# Substitutions in a minibinder against FlhE

The binder covered a patch of strands and adjoining loops on the Pseudomonas flagellar protein FlhE, a surface that mixed hydrophobic side chains with charged ones and offered backbone for hydrogen bonding.

Target sequence: MLSASRIALVLLAGLDVAMAGSYQSSAALPVIHSKGYLHTIELPVSRHVPPAAMIKNTSWSWNVAGWPQGLEVYLCQGASLCLDITRQRTGSTTFFDNRFADRKFHYAIRVGAAGRVPVAGQQGRVTINW

Starting minibinder, 94 residues: EESAEIEIKKLSDTQYLIKLKVTILSEGKLRTFNIEEKVFLVKPADGDAEYDLEFSFEVYDKKGNNIYVFIKQKGKVTTIDVQYLGKVHHFILN

Here is the predicted structure of the unmutated complex.
Amino acid sequence: MLSASRIALVLLAGLDVAMAGSYQSSAALPVIHSKGYLHTIELPVSRHVPPAAMIKNTSWSWNVAGWPQGLEVYLCQGASLCLDITRQRTGSTTFFDNRFADRKFHYAIRVGAAGRVPVAGQQGRVTINW
Amino acid sequence: EESAEIEIKKLSDTQYLIKLKVTILSEGKLRTFNIEEKVFLVKPADGDAEYDLEFSFEVYDKKGNNIYVFIKQKGKVTTIDVQYLGKVHHFILN
């Protein structure tokens, strides 16, 4: 083989490039008819996520009709890791960084006791980068 | 008739141990759950926290039904919502 320098460059680039990737997942958000009730909406994980891939950035987009009072919206990974995204219908975060990218996300959405129903959900989306 | 007792112990900047004993009226019966979970602190995306502490997590009963738990604390007031079998049970502790 012609050059040892090619091996050194591949080692540095291979560590970073081999782990990079992205997927998007989306789901319909429900029509909310009752106050206090938490709706969970699963976001399927791409089958192409490498098993050891670690999250490097997460972004979201969610919408409902109008500007309903008392709406609470959370983006969660697993049973107990949640980001409150109520005030930002779109955004990005490092909150989930260094978590496994092959574990499912879900939206959790409800109308608090002081809010008003019904709320017409539209779509919730997550984009996971590793 | 319905009641809740809670202990919240800080383990780290992001993780807490929740011990919750809750008795709820479900399907005409009083049911008691003893819940002990390590949970993450809910973080506001815009960094503007409304509560001193907030938690959102789920556990399961013996039959595999979801028990959703929502806890918010500000000052001395703790509110707890427990969602079980399609019904929400609300508690305010001072």

The target's strands supplied Y74, C82 and the charged E72, D84 and R110, while its loops supplied L38, A79 and R87. All structures and binding effects were computed rather than measured. Each trial was compared with the working design, the best variant up to that point.

## Trial 1: F70L

For predicted binding to FlhE, F70L was very harmful. F70, on the binder's fifth strand, had rested against the target's L38, Y74 and R110, and with leucine no reliable bound arrangement emerged. In this design, the interface seemed to depend on the ring's broad surface.

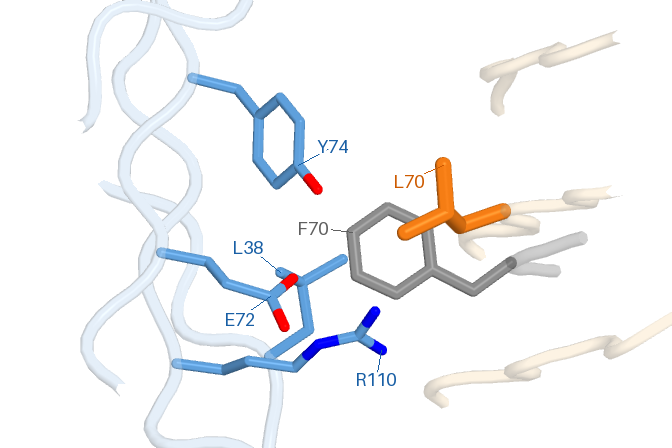
F70L, with the old side chain gray, the new one orange, and target residues L38, E72, Y74 and R110 blue. These views use one predicted model apiece and draw its polar contacts as dashes; the discussion ignores those that don't recur across predictions.

## Trial 2: E58D

With E58D, modelled binding came out far weaker. E58, on the binder's fourth strand, had touched the target's A79 and hydrogen-bonded to it backbone to backbone. The variant could not be placed with confidence. Aspartate kept the charge, so its poorer fit in strands may have been responsible.

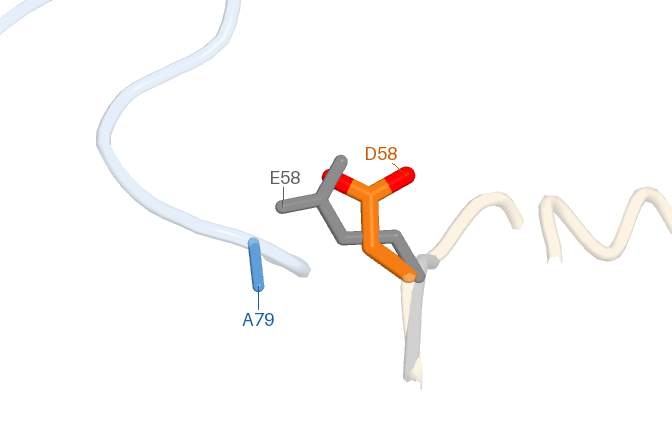
E58D overlaid on the working design's pose, beside target A79.

## Trial 3: Q83V

Q83V sharply lowered the predicted affinity. On the binder's sixth strand, Q83 had lain against the target's Y37 and L38 and hydrogen-bonded to the L38 backbone. Valine's short, nonpolar side chain could not offer that bond, perhaps explaining why no convincing complex appeared.

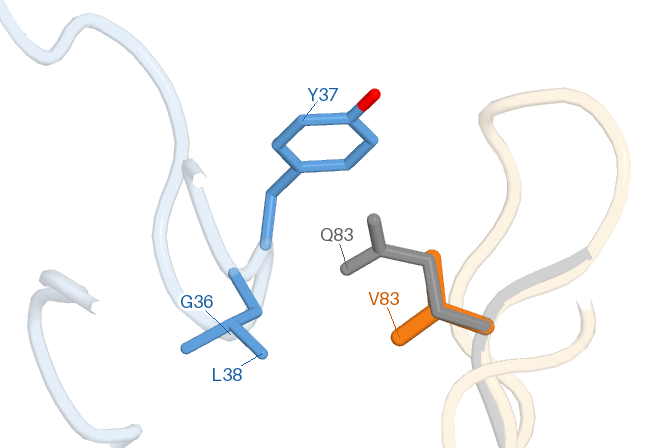
Q83V overlaid on the working design's pose, near target G36, Y37 and L38.

## Trial 4: F40S

After F40S, the complex was expected to form much less readily. F40, on the binder's third strand, had covered the target's S80 and L81, which serine only grazed. Binder F70 also lost contact with target R110. Serine was probably too small and polar for this spot.

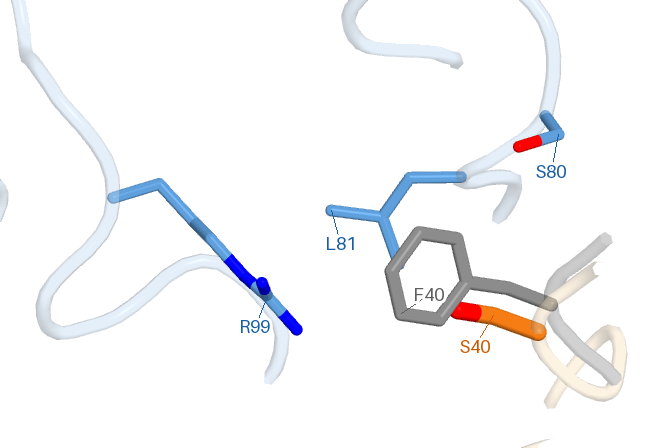
F40S with target S80, L81 and R99.

## Trial 5: S56K

S56K was very damaging to computed binding. S56, on the binder's fourth strand, had scarcely reached the target's A79, S80 and C82, and lysine left the binding geometry uncertain. A long, positive side chain may have been hard to bury there.

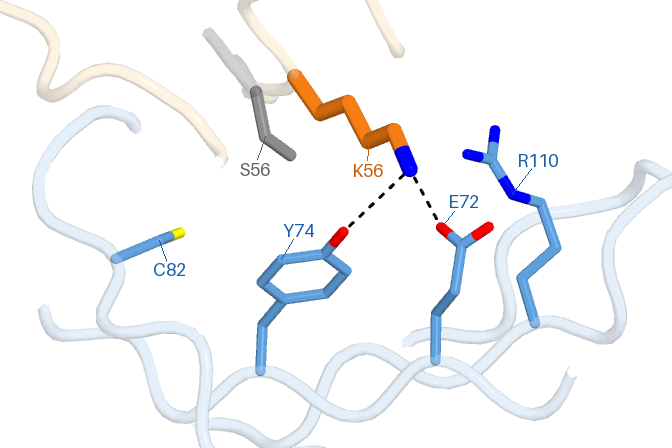
S56K with target E72, Y74, C82 and R110.

## Trial 6: E58V

With E58V, predicted binding came out stronger, and the substitution joined the working design. Valine kept both the backbone bond and the packing with target A79. Elsewhere, binder F40 reached target R99 and binder D46 added contacts with target R87 and Q88, while binder V88 left target G36. Valine's preference for strands plausibly steadied the backbone pairing, which would also fit aspartate's poor result.

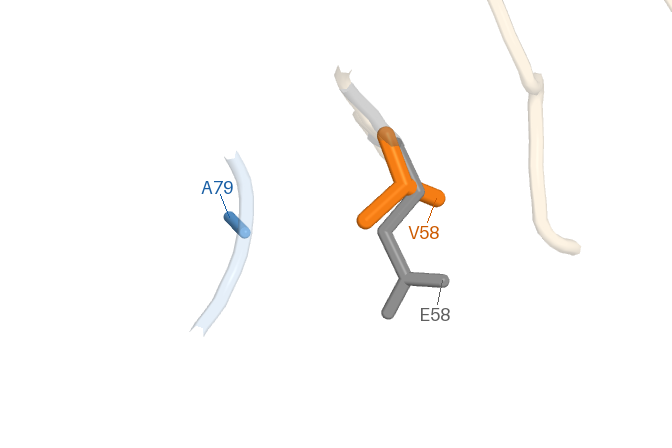
E58V beside target A79.

## Trial 7: F70L

Repeated with V58 in place, F70L again greatly lowered the modelled affinity. The binder's ring had been touching target L38 and R110, and leucine gave no dependable complex. V58 apparently could not make up for its removal.

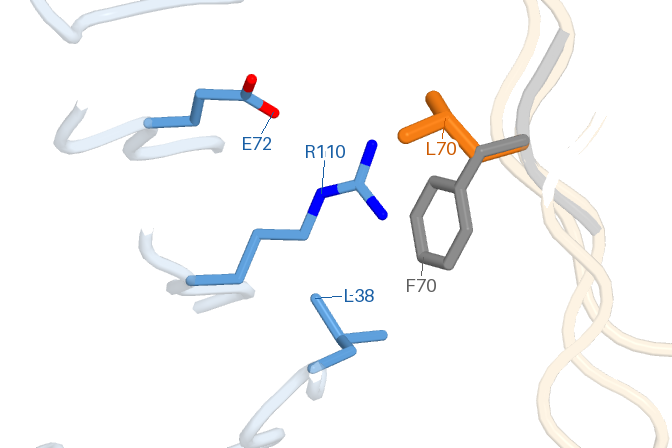
F70L overlaid on the working design's pose, near target L38, E72 and R110.

## Trial 8: Y68W

With Y68W, the complex was predicted to form less readily. At this position on the binder's fifth strand, tyrosine and tryptophan both leaned on the target's L38 and T40, so the contacts did not explain the decline.

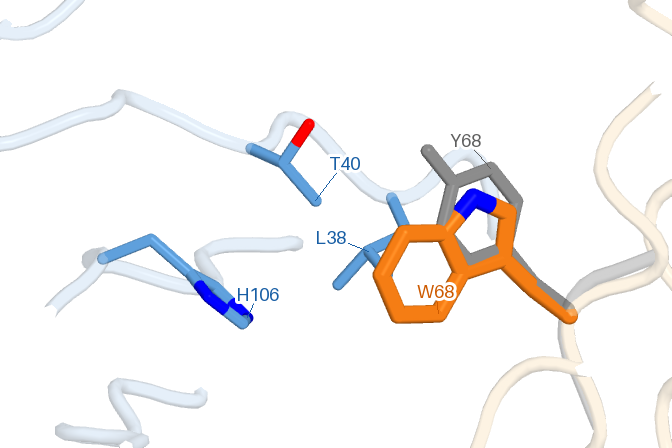
Y68W with target L38, T40 and H106.

## Trial 9: K43I+F57R+F70G

For computed binding, K43I+F57R+F70G was very harmful. The binder's loop residue K43 had bonded to target D84 through the backbone and touched F95. Binder F57, on the fourth strand, had met target S80, and binder F70 had met L38 and R110. The variant had no trustworthy placement, and the blame could not be assigned to any one substitution.

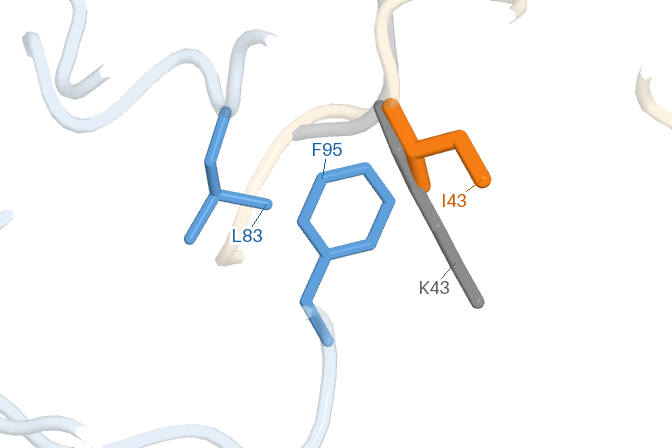
K43I with target L83 and F95.

## Trial 10: V88L

With V88L, modelled binding came out weaker than for the working design. On the binder's seventh strand, valine had touched the target's Y37, whereas leucine touched G36. Trading an aromatic partner for glycine probably left less surface to pack against.

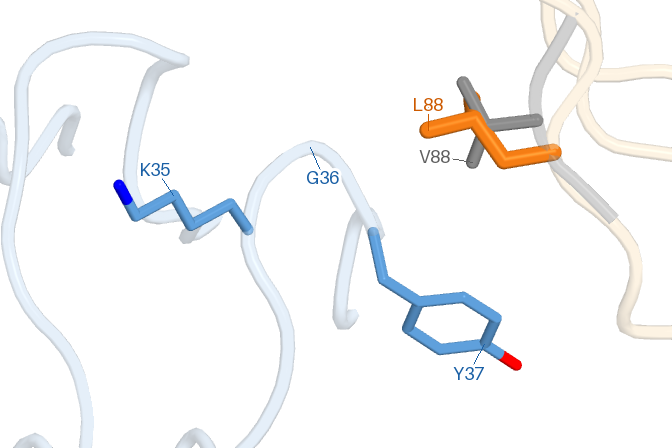
V88L with target K35, G36 and Y37.

## Trial 11: V42W

V42W steeply lowered the expected affinity. V42, in a binder loop, had sat against the target's Y74, and tryptophan yielded no well-defined complex. Its bulk may have disturbed the backbone pairing of neighbouring binder residues with target D84.

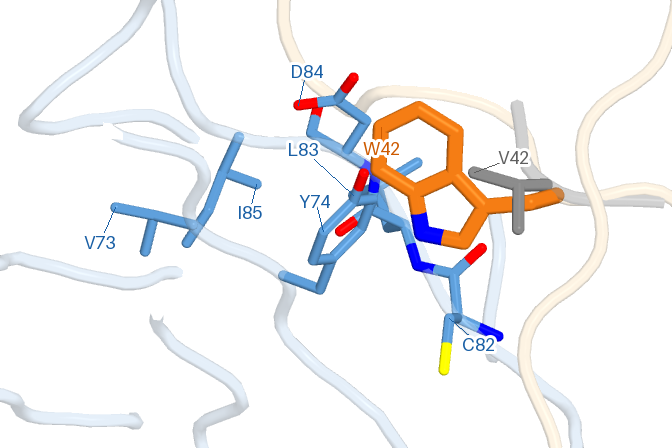
V42W overlaid on the working design's pose, near target Y74, C82, L83 and D84.

## Trial 12: S56L

After S56L, the complex was predicted to form much more readily, and this variant became the working design. Where serine had hardly made contact, leucine settled against the target's Y74 and C82, and binder F70 regained its contact with Y74. Leucine likely filled a hydrophobic gap that serine left open and charged lysine suited poorly.

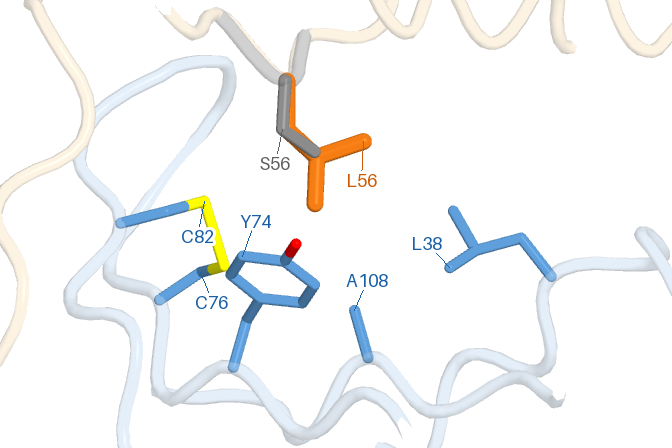
S56L with target L38, Y74, C76, C82 and A108.

## Trial 13: Y68F

For predicted binding, Y68F was inconsequential, and tyrosine stayed. Phenylalanine preserved the packing against target L38 and T40 but lost the hydrogen bond to T40, suggesting that the hydroxyl contributed little.

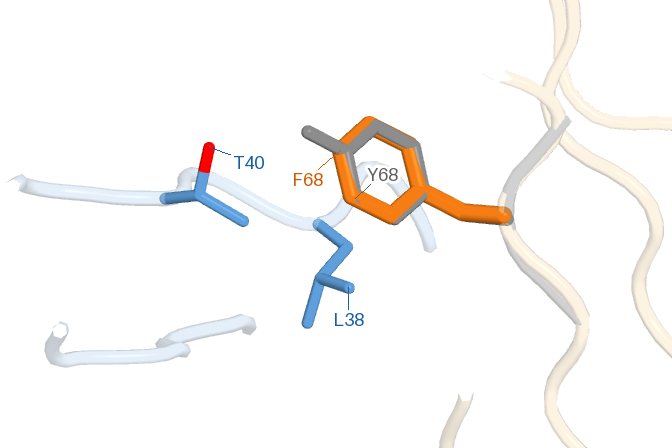
Y68F with target L38 and T40.

## Trial 14: F40I+K43L+L56F

With F40I+K43L+L56F, computed binding came out far weaker. Binder I40 kept target L81 but lost S80 and R99, while binder L43 kept D84 and F95 but lost L83. Binder F56 held on to target C82 and exchanged Y74 for L38, C76 and A108. Binder V39 also slipped off target S80. The new contacts apparently did not repay the losses, though no substitution was tested alone.

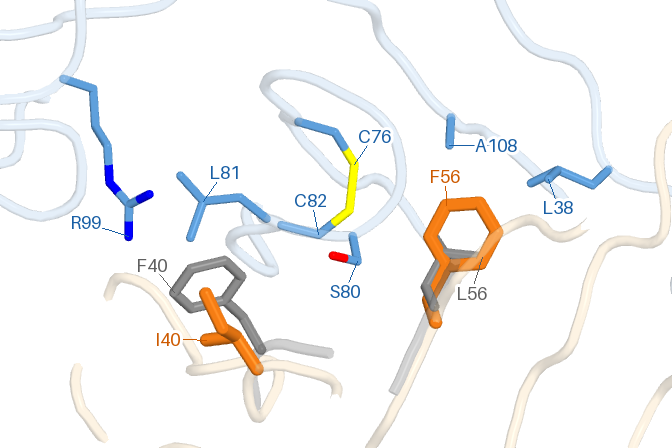
L56F+F40I with target L38, C76, S80, L81, C82, R99 and A108.

## Trial 15: Y68R

Y68R left the predicted affinity about level and was not kept. Arginine touched and hydrogen-bonded to target T40 but gave up L38, which binder L56 picked up. That exchange may have offset the missing ring.

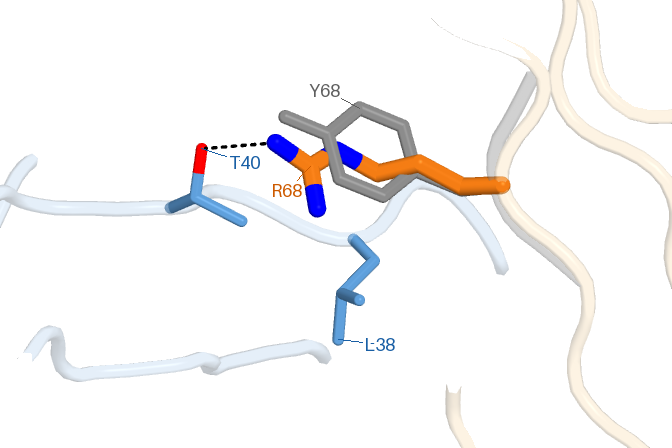
Y68R with target L38 and T40.

## Trial 16: F70N

After F70N, the complex was expected to form about as readily, so the working design was unchanged. Phenylalanine had touched target Y74 and R110, while asparagine kept only R110 and added a hydrogen bond to it. That bond may have compensated, or binder L56, now against Y74, may have made the ring less necessary.

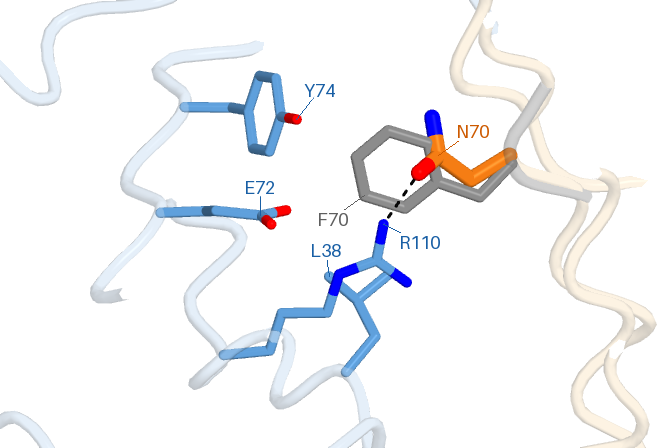
F70N with target L38, E72, Y74 and R110.

## Trial 17: D48K+E54A+F70L

For modelled binding, D48K+E54A+F70L was beneficial, and all three were kept. In a binder loop, K48 lay against target R87 despite their like charges, replacing D48's backbone hydrogen bond. On the fourth strand, binder E54 had touched and hydrogen-bonded to target Y74 but sat near the similarly negative D84; alanine made no lasting contact. Binder L70 kept target R110 and lost Y74.

Target D84 also gained packing from binder V42 and a hydrogen bond from binder Y51. Relief of repulsion there may have helped, and L56 may have made F70L tolerable, but the individual effects were not separated.

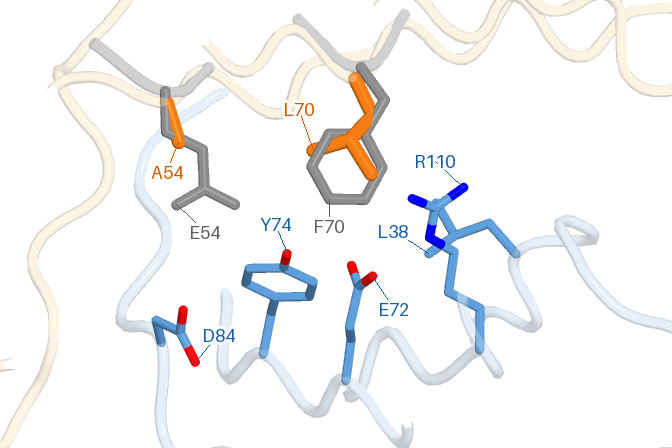
F70L+E54A with target L38, E72, Y74, D84 and R110.

## The design with D48K+E54A+S56L+E58V+F70L

This variant was the overall best, with a confidently modelled interface and far better predicted binding than the start.

Final sequence: EESAEIEIKKLSDTQYLIKLKVTILSEGKLRTFNIEEKVFLVKPADGKAEYDLAFLFVVYDKKGNNIYVLIKQKGKVTTIDVQYLGKVHHFILN

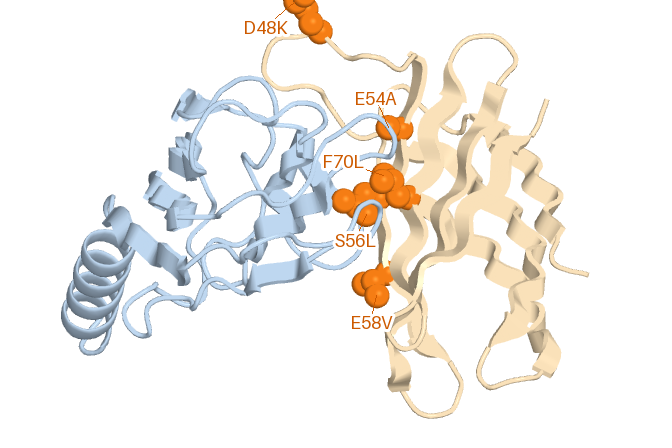
The final complex, with the target pale blue, the binder pale orange, and side chains that differ from the start as orange spheres.

## What FlhE wanted from a binder

The predictions favored hydrophobic side chains of fitting size: leucine at binder position 56 against target Y74 and C82, phenylalanine at 40 over target S80 and L81, and compact valines at 42 and 88. They also favored a strand-forming valine at 58, paired with target A79, and glutamine at 83, bonded to the target's L38 backbone. Binder K43 and A45 paired with the backbone of target D84 in both the starting and final models.

Binder position 68 accepted tyrosine, phenylalanine or arginine. Position 70 appeared to need its ring while 56 was serine, but was more forgiving afterwards. Removing the acid near target D84 was favored only as part of a combination.

On the binder, the predictions argued against extra bulk at 42, 68 and 88, lysine at 56, aspartate at 58, and shrinking to serine at 40 or valine at 83.